# Nanobody mutations at the surface of TusC

The target is sulfurtransferase complex subunit TusC from Gammaproteobacteria.

Target sequence: MKTLTFLARSAPYGSSKAKALLDMVLSAAVFEQKIQYIFLDDGVYQLLAGQDPSSLAAKNVSAALPALELYGVDQVFLDLASLQARGLSTDQLLIPVTTCNAADISKMLAASDMVFSL

Starting nanobody, numbered sequentially along the chain: QVQLQESGGGLVQPGGSLRLSCAASGRTFNILLMSWFRQAPGKEREFVATALSSSGSTFYADSVQGRFTVSRDNAKNTVYLQMNSLKPEDTAVYYCAIFIEGEDGTVKNYWGQGTQVTVSS

Backbone model:
Amino acid sequence: MKTLTFLARSAPYGSSKAKALLDMVLSAAVFEQKIQYIFLDDGVYQLLAGQDPSSLAAKNVSAALPALELYGVDQVFLDLASLQARGLSTDQLLIPVTTCNAADISKMLAASDMVFSL
Amino acid sequence: QVQLQESGGGLVQPGGSLRLSCAASGRTFNILLMSWFRQAPGKEREFVATALSSSGSTFYADSVQGRFTVSRDNAKNTVYLQMNSLKPEDTAVYYCAIFIEGEDGTVKNYWGQGTQVTVSS
């Protein structure tokens, strides 16, 4: 069993990166890997409730994120500094997360077998 | 291929200062994180400090907060650890780690071989 860490750094709109990373997470969960899913930078926007419905990419991501628990993905982290820099708070989020900081991220990356970032 | 060259370790008296350097060479585009870890004899490797490239944010272990400062020189792909007010408890091998995002979305981590810091009277 490998520890796989996924860094969600892209906004859910304007590209397919957010959805592509989510698909990788769900695929890895099917193969019973230990998953750490970390949202930072613009990736924090993927977690917002009530996203703009005019963006199909954002709608697809927001619709799929609540399913993480069903796939056994329960290690979901959010960089608090990224959230605060954007004027956001944890009560705006679609799913529960564990807040973290750059030290936590560094430690998780150092302990991971593989790391992906989109 | 990426190579890390650590330097700046040595023997210093309590209360003294050292500056560690970690120079990255090779394909070092898109560095995500540059971090320092340390390992004392008989102990597990522990986090010391990190700098996140996207925001420039720095974070420190509680045991070094206020005494150590991490910085980087992007032109030289070098990260520094300024260590002030050193204590015998800071004695360890210090390792530099960098995490680089590739074009395919994988992140690779690279570790230096370590530099010894000894704080002793």
């Amino acid at each position: 069993m490998k520890t796989l860490t996924f860094l969600a750094r892209s906004a859910p709109y304007g590209s397919s990166k957010a959805k592509a990373l989510l698909d990788m997470v769900l695929s890895a969960a099917v193969f019973e890997q230990k998953i750490q899913y970390i949202f930072l930078d613009d990736g924090v926007y993927q977690l917002l409730a009530g996203q703009d419905p005019s963006s199909l990419a954002a709608k697809n991501v927001s619709a799929a994120l609540p399913a993480l628990e069903l796939y056994g993905v329960d290690q979901v982290f959010l960089d608090l500094a990224s959230l605060q820099a954007r004027g956001l708070s944890t009560d705006q989020l679609l799913i529960p997360v564990t807040t973290c900081n750059a030290a936590d991220i560094s430690k998780m990356l150092a302990a991971s077998d593989m790391v992906f970032s989109l | 291929q990426v190579q890390l060259q650590e330097s700046g370790g040595g023997l210093v008296q309590p209360g003294g200062s050292l500056r560690l350097s970690c120079a990255a060479s090779g394909r070092t585009f898109n560095i995500l994180l540059m971090s320092w870890f340390r390992q004392a004899p008989g102990k597990e490797r522990e986090f010391v400090a990190t700098a996140l490239s996207s925001s420039g944010s720095t974070f420190y272990a509680d045991s070094v907060q206020g005494r150590f400062t991490v910085s980087r020189d992007n032109a030289k792909n070098t990260v520094y650890l300024q260590m002030n007010s050193l204590k015998p408890e800071d004695t360890a091998v210090y390792y530099c780690a960098i995490f680089i995002e590739g074009e395919d979305g994988t992140v690779k981590n690279y570790w230096g071989q370590g530099t010894q810091v000894t704080v002793s009277s």

All structures and binding effects described here are computed, not measured.

## CDR1, CDR2 and the target helix

What happens with aspartate in place of the nanobody's Phe29 (CDR1) and arginine in place of Leu52 (CDR2)?

Result: The mutant is predicted to bind better. Leu52 only grazes the target's Leu40 and Ala102, whereas Arg52 rests against Ala102 and forms a salt bridge with target Asp79. Position 29 has no steady contact either way. The charge pairing plausibly outweighs losses elsewhere, including Ser54's hydrogen bond to target Asp41. This mutant becomes the template for further mutations.

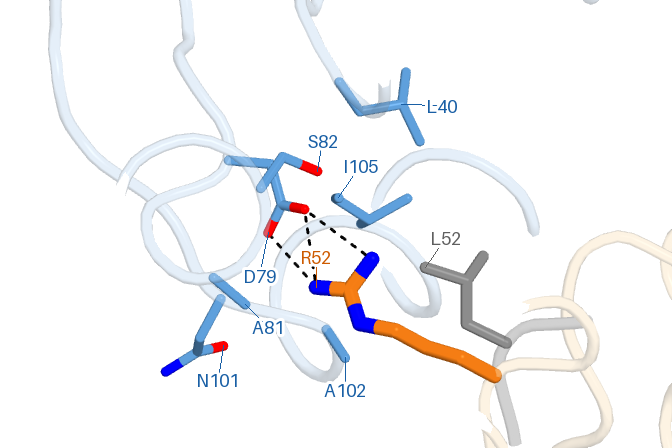
Arginine in place of Leu52 near target Asp79 and Ala102, with the old side chain gray, the new one orange and target residues blue. Only one of the repeated predictions is pictured each time, with dashes for its possible hydrogen bonds; only those that persist from model to model count as bonds in the text.

How does the template respond to glutamate in place of Leu33 (CDR1) and arginine in place of Thr58 (CDR2)?

Result: The mutant is inferior by the score, so the template stays. Leu33 lies against Ile105 and Ser106 of the target helix; Glu33 gives up Ile105 but hydrogen-bonds to Ser106. Position 58 makes no steady contact with either side chain, and the contacts leave the cause unclear.

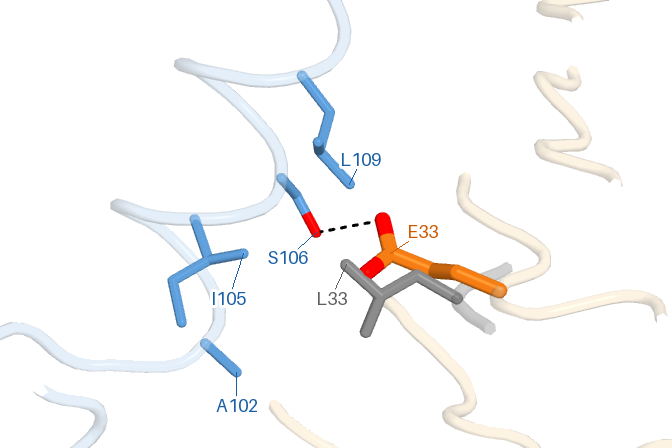
Glutamate in place of Leu33, with target Ile105 and Ser106.

What about phenylalanine in place of Leu32 (CDR1) and isoleucine in place of Phe99 (CDR3)?

Result: Predicted binding is far worse. Leu32 just brushes the target's Leu7 and Arg9, while Phe32 presses against both, plus Leu40 and Leu109. Phe99 covers target Leu109 and Ala110, but the smaller Ile99 misses Ala110, which may be the costly change.

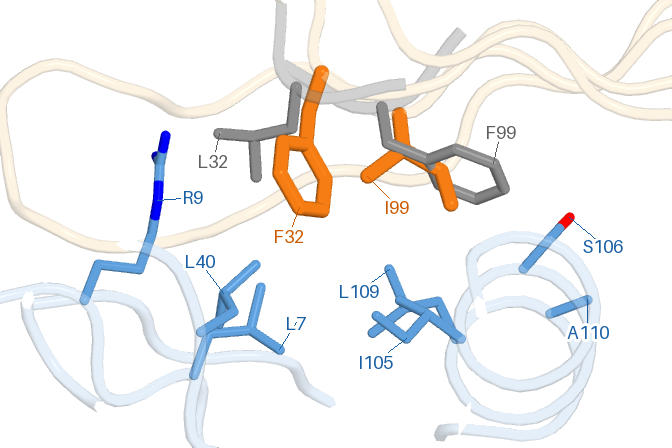
Phenylalanine in place of Leu32 and isoleucine in place of Phe99, with target Leu7, Arg9, Leu109 and Ala110.

What follows from methionine in place of Ser35 (CDR1) and threonine in place of Ser54 (CDR2)?

Result: By the model, the mutant is far less likely to bind. It has no reliable placement on the target. In the template, Ser35 hydrogen-bonds to target Ser106 and Ser54 skims target Asp41. Methionine lacks the hydroxyl and may crowd the helix.

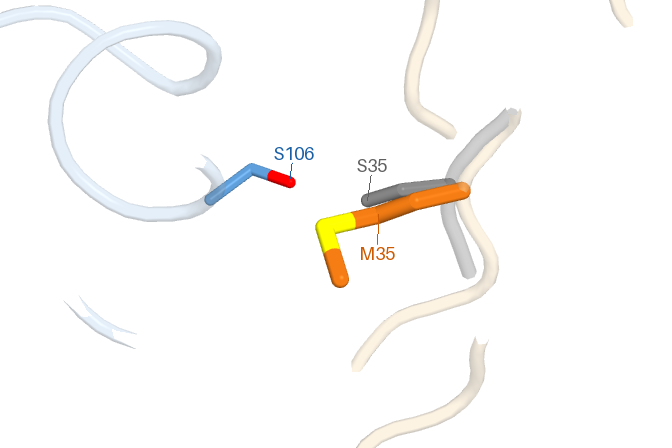
Methionine in place of Ser35, laid onto the template's pose, with target Ser106.

## CDR3, the target strand and neighboring loops

How does phenylalanine in place of Leu32 fare alongside isoleucine in place of Gly105 (CDR3)?

Result: The score is about level, and the template stays. Phe32 makes the same contacts as before. Ile105 keeps glycine's backbone hydrogen bond to target Ser117 and adds contact with Met24, Phe116 and Leu118, so more contact need not mean better predicted binding. Since Phe32 is tolerated here, Ile99 is the likelier cause of the earlier drop.

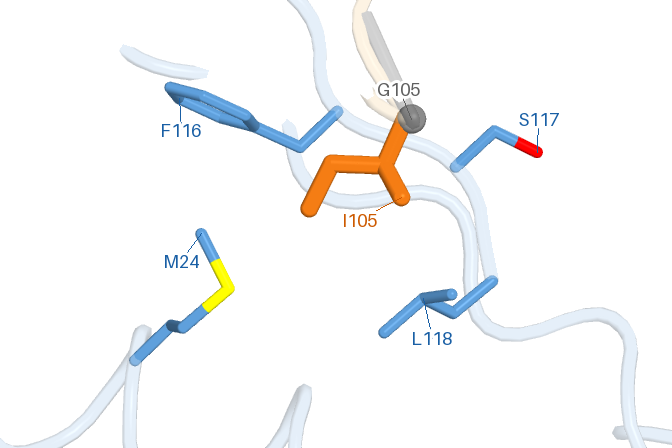
Isoleucine in place of Gly105, with target Met24, Phe116, Ser117 and Leu118.

What is the effect of tyrosine in place of Arg52 and lysine in place of Phe99?

Result: The pair is predicted to impair binding severely, and no dependable pose emerges. Tyrosine cannot reproduce the salt bridge to target Asp79, and lysine brings a charge to the nonpolar patch of target Leu109 and Ala110. Either could be responsible.

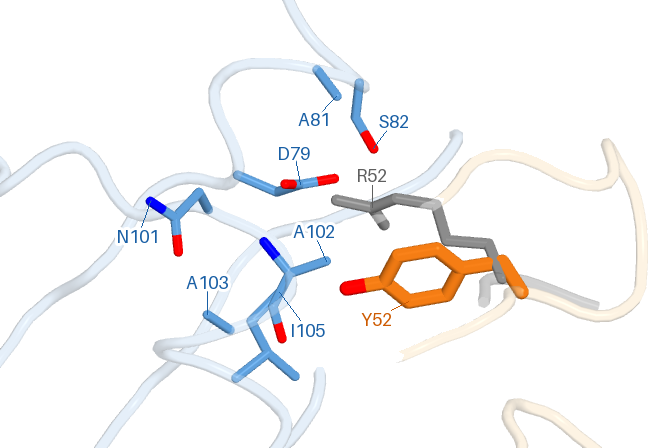
Tyrosine in place of Arg52, laid onto the template's pose, with target Asp79 and Ala102.

What comes of serine in place of Leu33 and leucine in place of Val107 (CDR3)?

Result: The mutant is far inferior by the score, and its position is uncertain. The template's Val107 sits against target Val115, their backbones hydrogen-bonded. Leucine lacks valine's strand-favoring branch at the beta carbon, while serine offers less surface to the target helix.

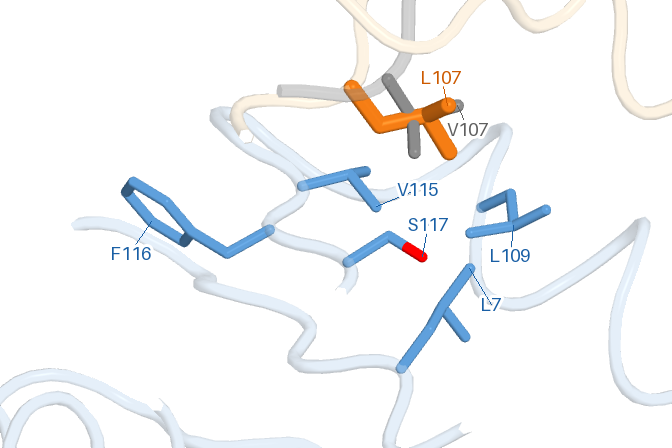
Leucine in place of Val107, with target Leu7, Val115 and Ser117.

And glutamate in place of Leu32, with isoleucine in place of Phe99?

Result: The model makes binding much less likely and settles on no pose. Glutamate might pair with target Arg9, but would also lie near nonpolar Leu7. Ile99 again accompanies a large drop, strengthening the suspicion that the ring matters.

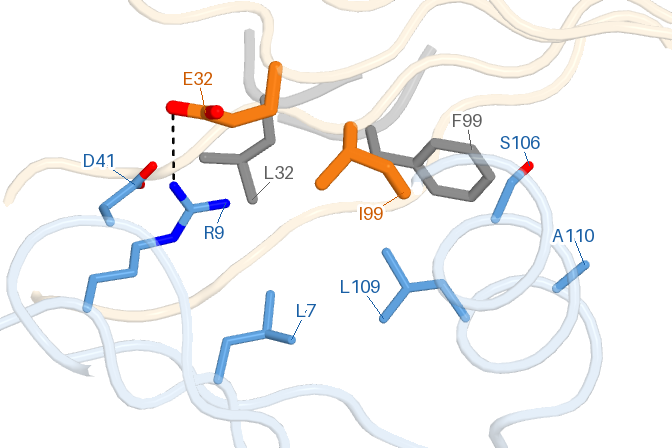
Glutamate in place of Leu32 and isoleucine in place of Phe99, with target Leu7, Arg9, Leu109 and Ala110.

Where does asparagine in place of Leu33, with phenylalanine in place of Val107, leave the design?

Result: It is predicted to bind far worse, with no trustworthy arrangement. Asparagine replaces nonpolar surface beside target Ile105, and phenylalanine may be too bulky beside target Val115. The two effects cannot be separated.

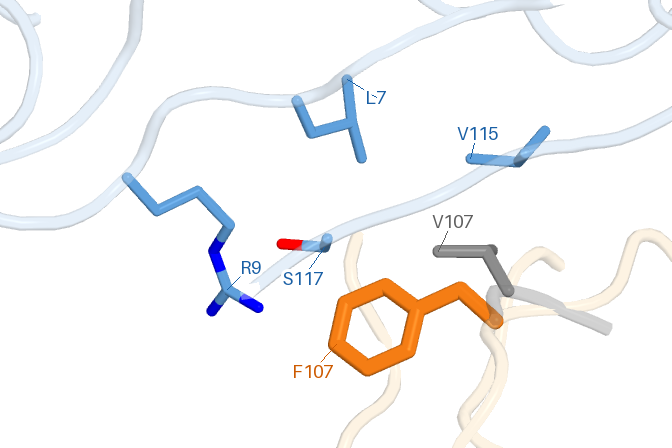
Phenylalanine in place of Val107, with target Leu7, Arg9 and Val115.

What do proline in place of Leu33 and valine in place of Glu101 (CDR3) do?

Result: Together they greatly impair predicted binding, leaving the pose unresolved. Valine cannot keep Glu101's salt bridge to target Arg9. Proline lacks a backbone NH and may distort CDR1 where it meets the helix.

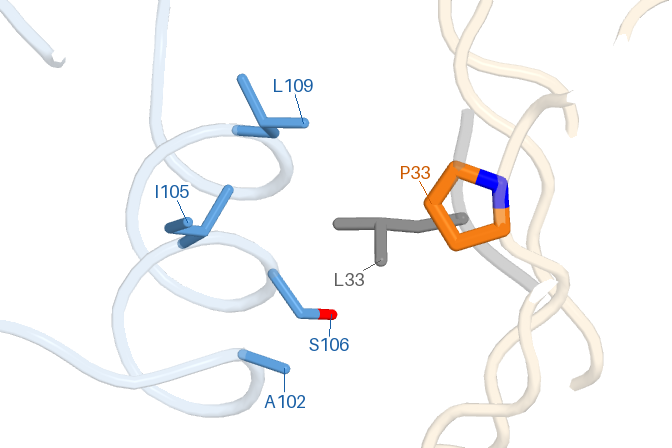
Proline in place of Leu33, laid onto the template's pose, with target Ile105 and Ser106.

## Around the target's Ala102 and Ser106

How about glutamine in place of Ser35 and methionine in place of Ser54?

Result: By the score, this mutant is greatly inferior, and it cannot be placed with confidence. Glutamine can hydrogen-bond but may be too long for the space beside target Ser106. Both mutants at these positions enlarge both serines, so crowding is plausible at either.

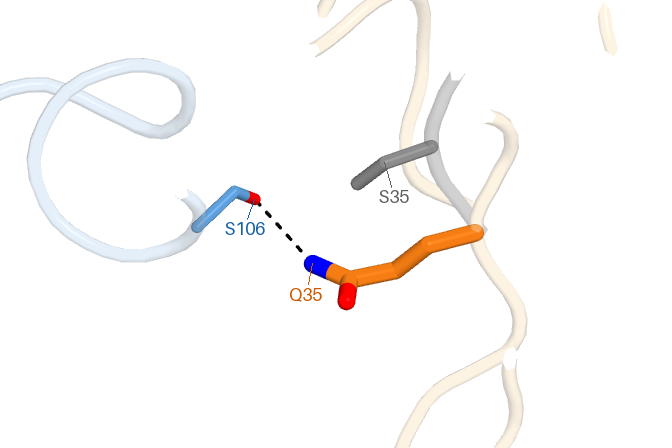
Glutamine in place of Ser35, with target Ser106.

What changes with serine in place of Arg52 and isoleucine in place of Val107?

Result: Predicted binding is essentially unchanged, and the template stays. Ser52 loses the bridge to target Asp79 and scarcely reaches Ala102. Ile107 keeps the backbone bond to target Val115 and adds contact with Leu7 and Ser117, perhaps compensating. Unlike leucine and phenylalanine, it shares valine's beta branch. The Asp79 bridge appears dispensable in this setting.

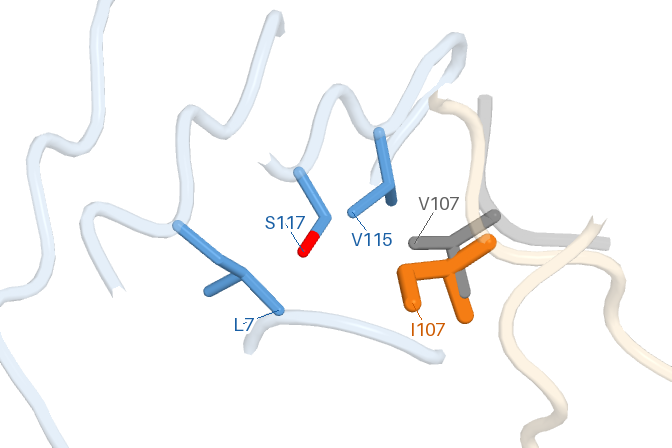
Isoleucine in place of Val107, with target Leu7, Val115 and Ser117.

What if serine in place of Arg52 comes with isoleucine in place of Thr50 (CDR2)?

Result: This mutant is predicted to bind much worse and finds no clear pose. The template's Thr50 touches target Ala102, where isoleucine adds bulk and removes a hydroxyl. Either Ile50 fits poorly, or Ser52 needs the support of Ile107.

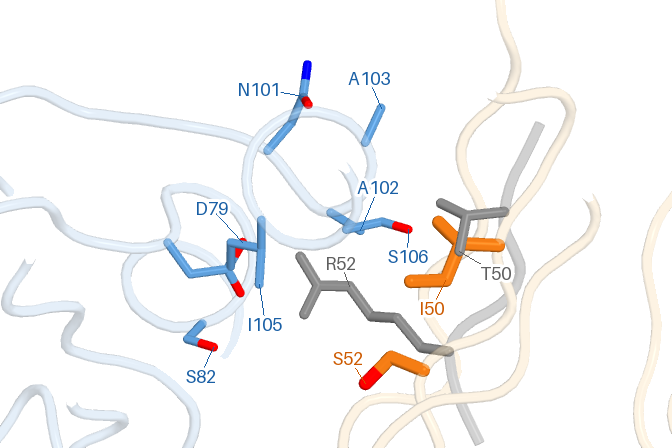
Isoleucine in place of Thr50 and serine in place of Arg52, with target Asp79 and Ala102.

How does the model treat glutamine in place of Thr50 and isoleucine in place of Phe59 (CDR2)?

Result: It rates binding far less likely, with no convincing complex. Phe59 lies across target Asn101 and Ala103 at the start of the helix. Isoleucine may cover them poorly, and glutamine may crowd target Ala102.

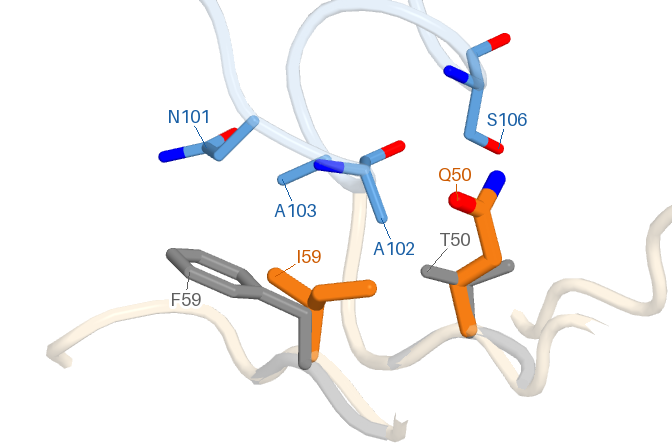
Glutamine in place of Thr50 and isoleucine in place of Phe59, laid onto the template's pose, with target Asn101, Ala102 and Ala103.

What happens with serine in place of Thr50 and glycine in place of Phe99?

Result: The mutant is far inferior by the score, its docking uncertain. Serine removes only a methyl group near target Ala102, whereas glycine removes the whole side chain covering target Leu109 and Ala110. The latter seems the likelier cause.

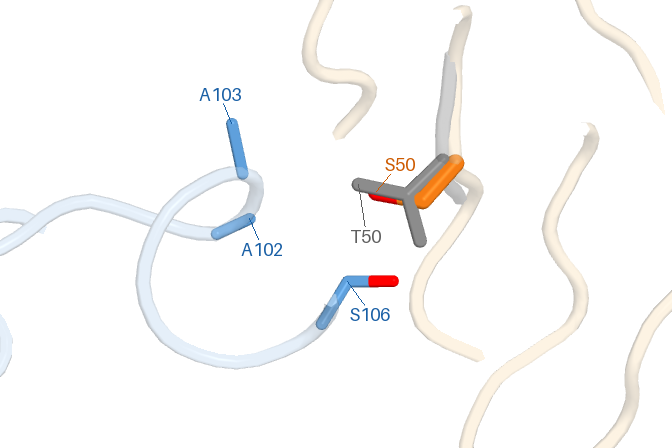
Serine in place of Thr50, laid onto the template's pose, with target Ala102, Ala103 and Ser106.

## CDR1 and CDR3 across the helix and strand

How does glutamate in place of Leu33 fare with aspartate in place of Glu101?

Result: The pair is predicted to improve binding and becomes the template. Glu33 again trades contact with target Ile105 for a hydrogen bond to Ser106. The shorter Asp101 keeps the salt bridge to target Arg9 but leaves Ser117. Ser54 regains its bond to target Asp41, while Ser35 loses its bond to Ser106. The earlier Glu33 mutant was inferior, so the partner mutation seems to matter: Asp101 may help, or Arg58 may have hurt.

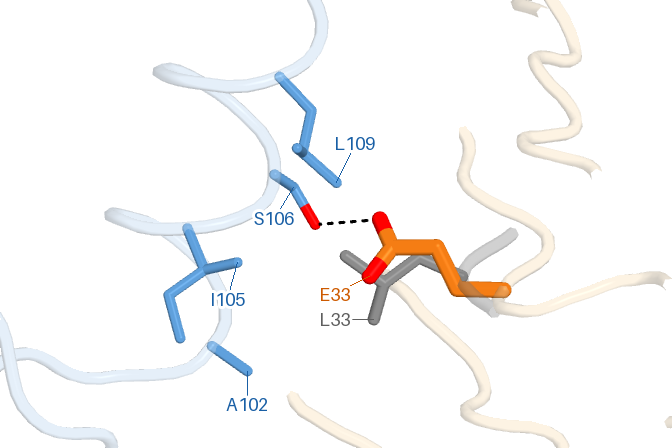
Glutamate in place of Leu33, with target Ala102, Ile105 and Ser106.

What about leucine in place of Phe99 and lysine in place of Gly105?

Result: The mutant is predicted to bind far worse than the new template, with no secure pose. Leucine is nonpolar but may not match the ring's coverage of target Leu109 and Ala110. Lysine adds charge beside the backbone bond to target Ser117, and could also contribute.

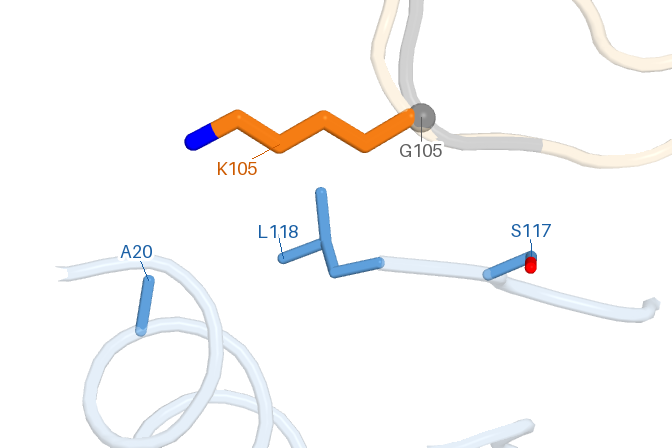
Lysine in place of Gly105, with target Ala20, Ser117 and Leu118.

What follows from threonine in place of both Met34 (CDR1) and Asn109 (CDR3)?

Result: This mutant is superior by the score and is kept. Position 34 has no steady target contact before or after, and position 109 merely shifts from grazing target Ala110 to grazing target Leu109. Direct contacts do not explain the gain. It may be indirect, since Ser35 recovers its bond to target Ser106 and framework Phe37 meets target Lys107 again.

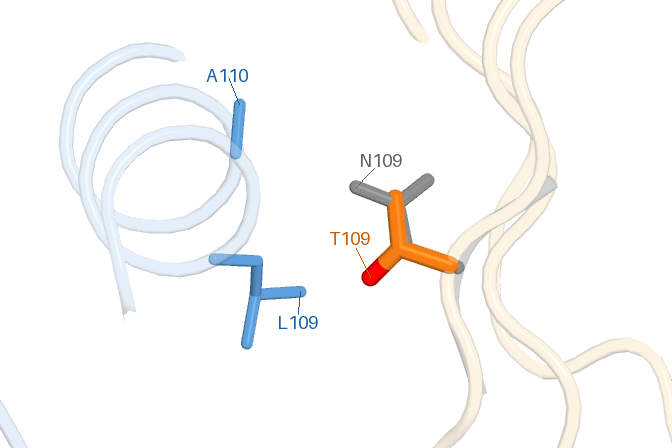
Threonine in place of the nanobody's Asn109, with target Leu109 and Ala110.

## The whole interface

That mutant is the best overall, and is predicted to bind far better than the start, with a confidently modelled interface. It carries Asp29, Glu33, Thr34, Arg52, Asp101 and Thr109.

Final sequence: QVQLQESGGGLVQPGGSLRLSCAASGRTDNILETSWFRQAPGKEREFVATARSSSGSTFYADSVQGRFTVSRDNAKNTVYLQMNSLKPEDTAVYYCAIFIDGEDGTVKTYWGQGTQVTVSS

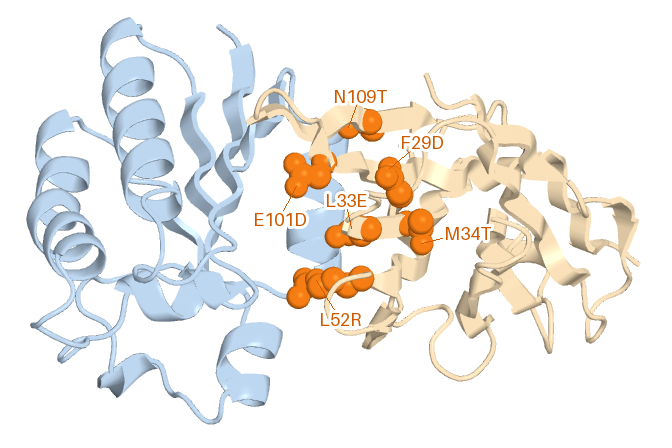
The final complex, with the target pale blue, the nanobody pale orange and side chains that differ from the start as orange spheres.

What does TusC want from a binder? The predictions favor broad aromatic coverage of its Ala102–Ala110 helix, supplied by the nanobody's Phe59 and Phe99 and framework Phe37, Phe47 and Trp111. They also favor hydrogen bonds to target Ser106, here from Glu33 and Ser35, and a compact Thr50 beside target Ala102.

Along the target strand, they favor backbone pairing from nanobody positions 105 and 107 to Ser117 and Val115, with valine or isoleucine at 107. Around these contacts, an acid at 101 meets target Arg9, Ser54 meets target Asp41, and Arg52 makes an apparently replaceable bridge to target Asp79.

The predictions argue against replacing Phe99 or Thr50, enlarging Ser35 and Ser54 together, and removing the charge at 101. Because every mutation came with a partner, these cautions remain inferences, with the most repeated support for keeping Phe99.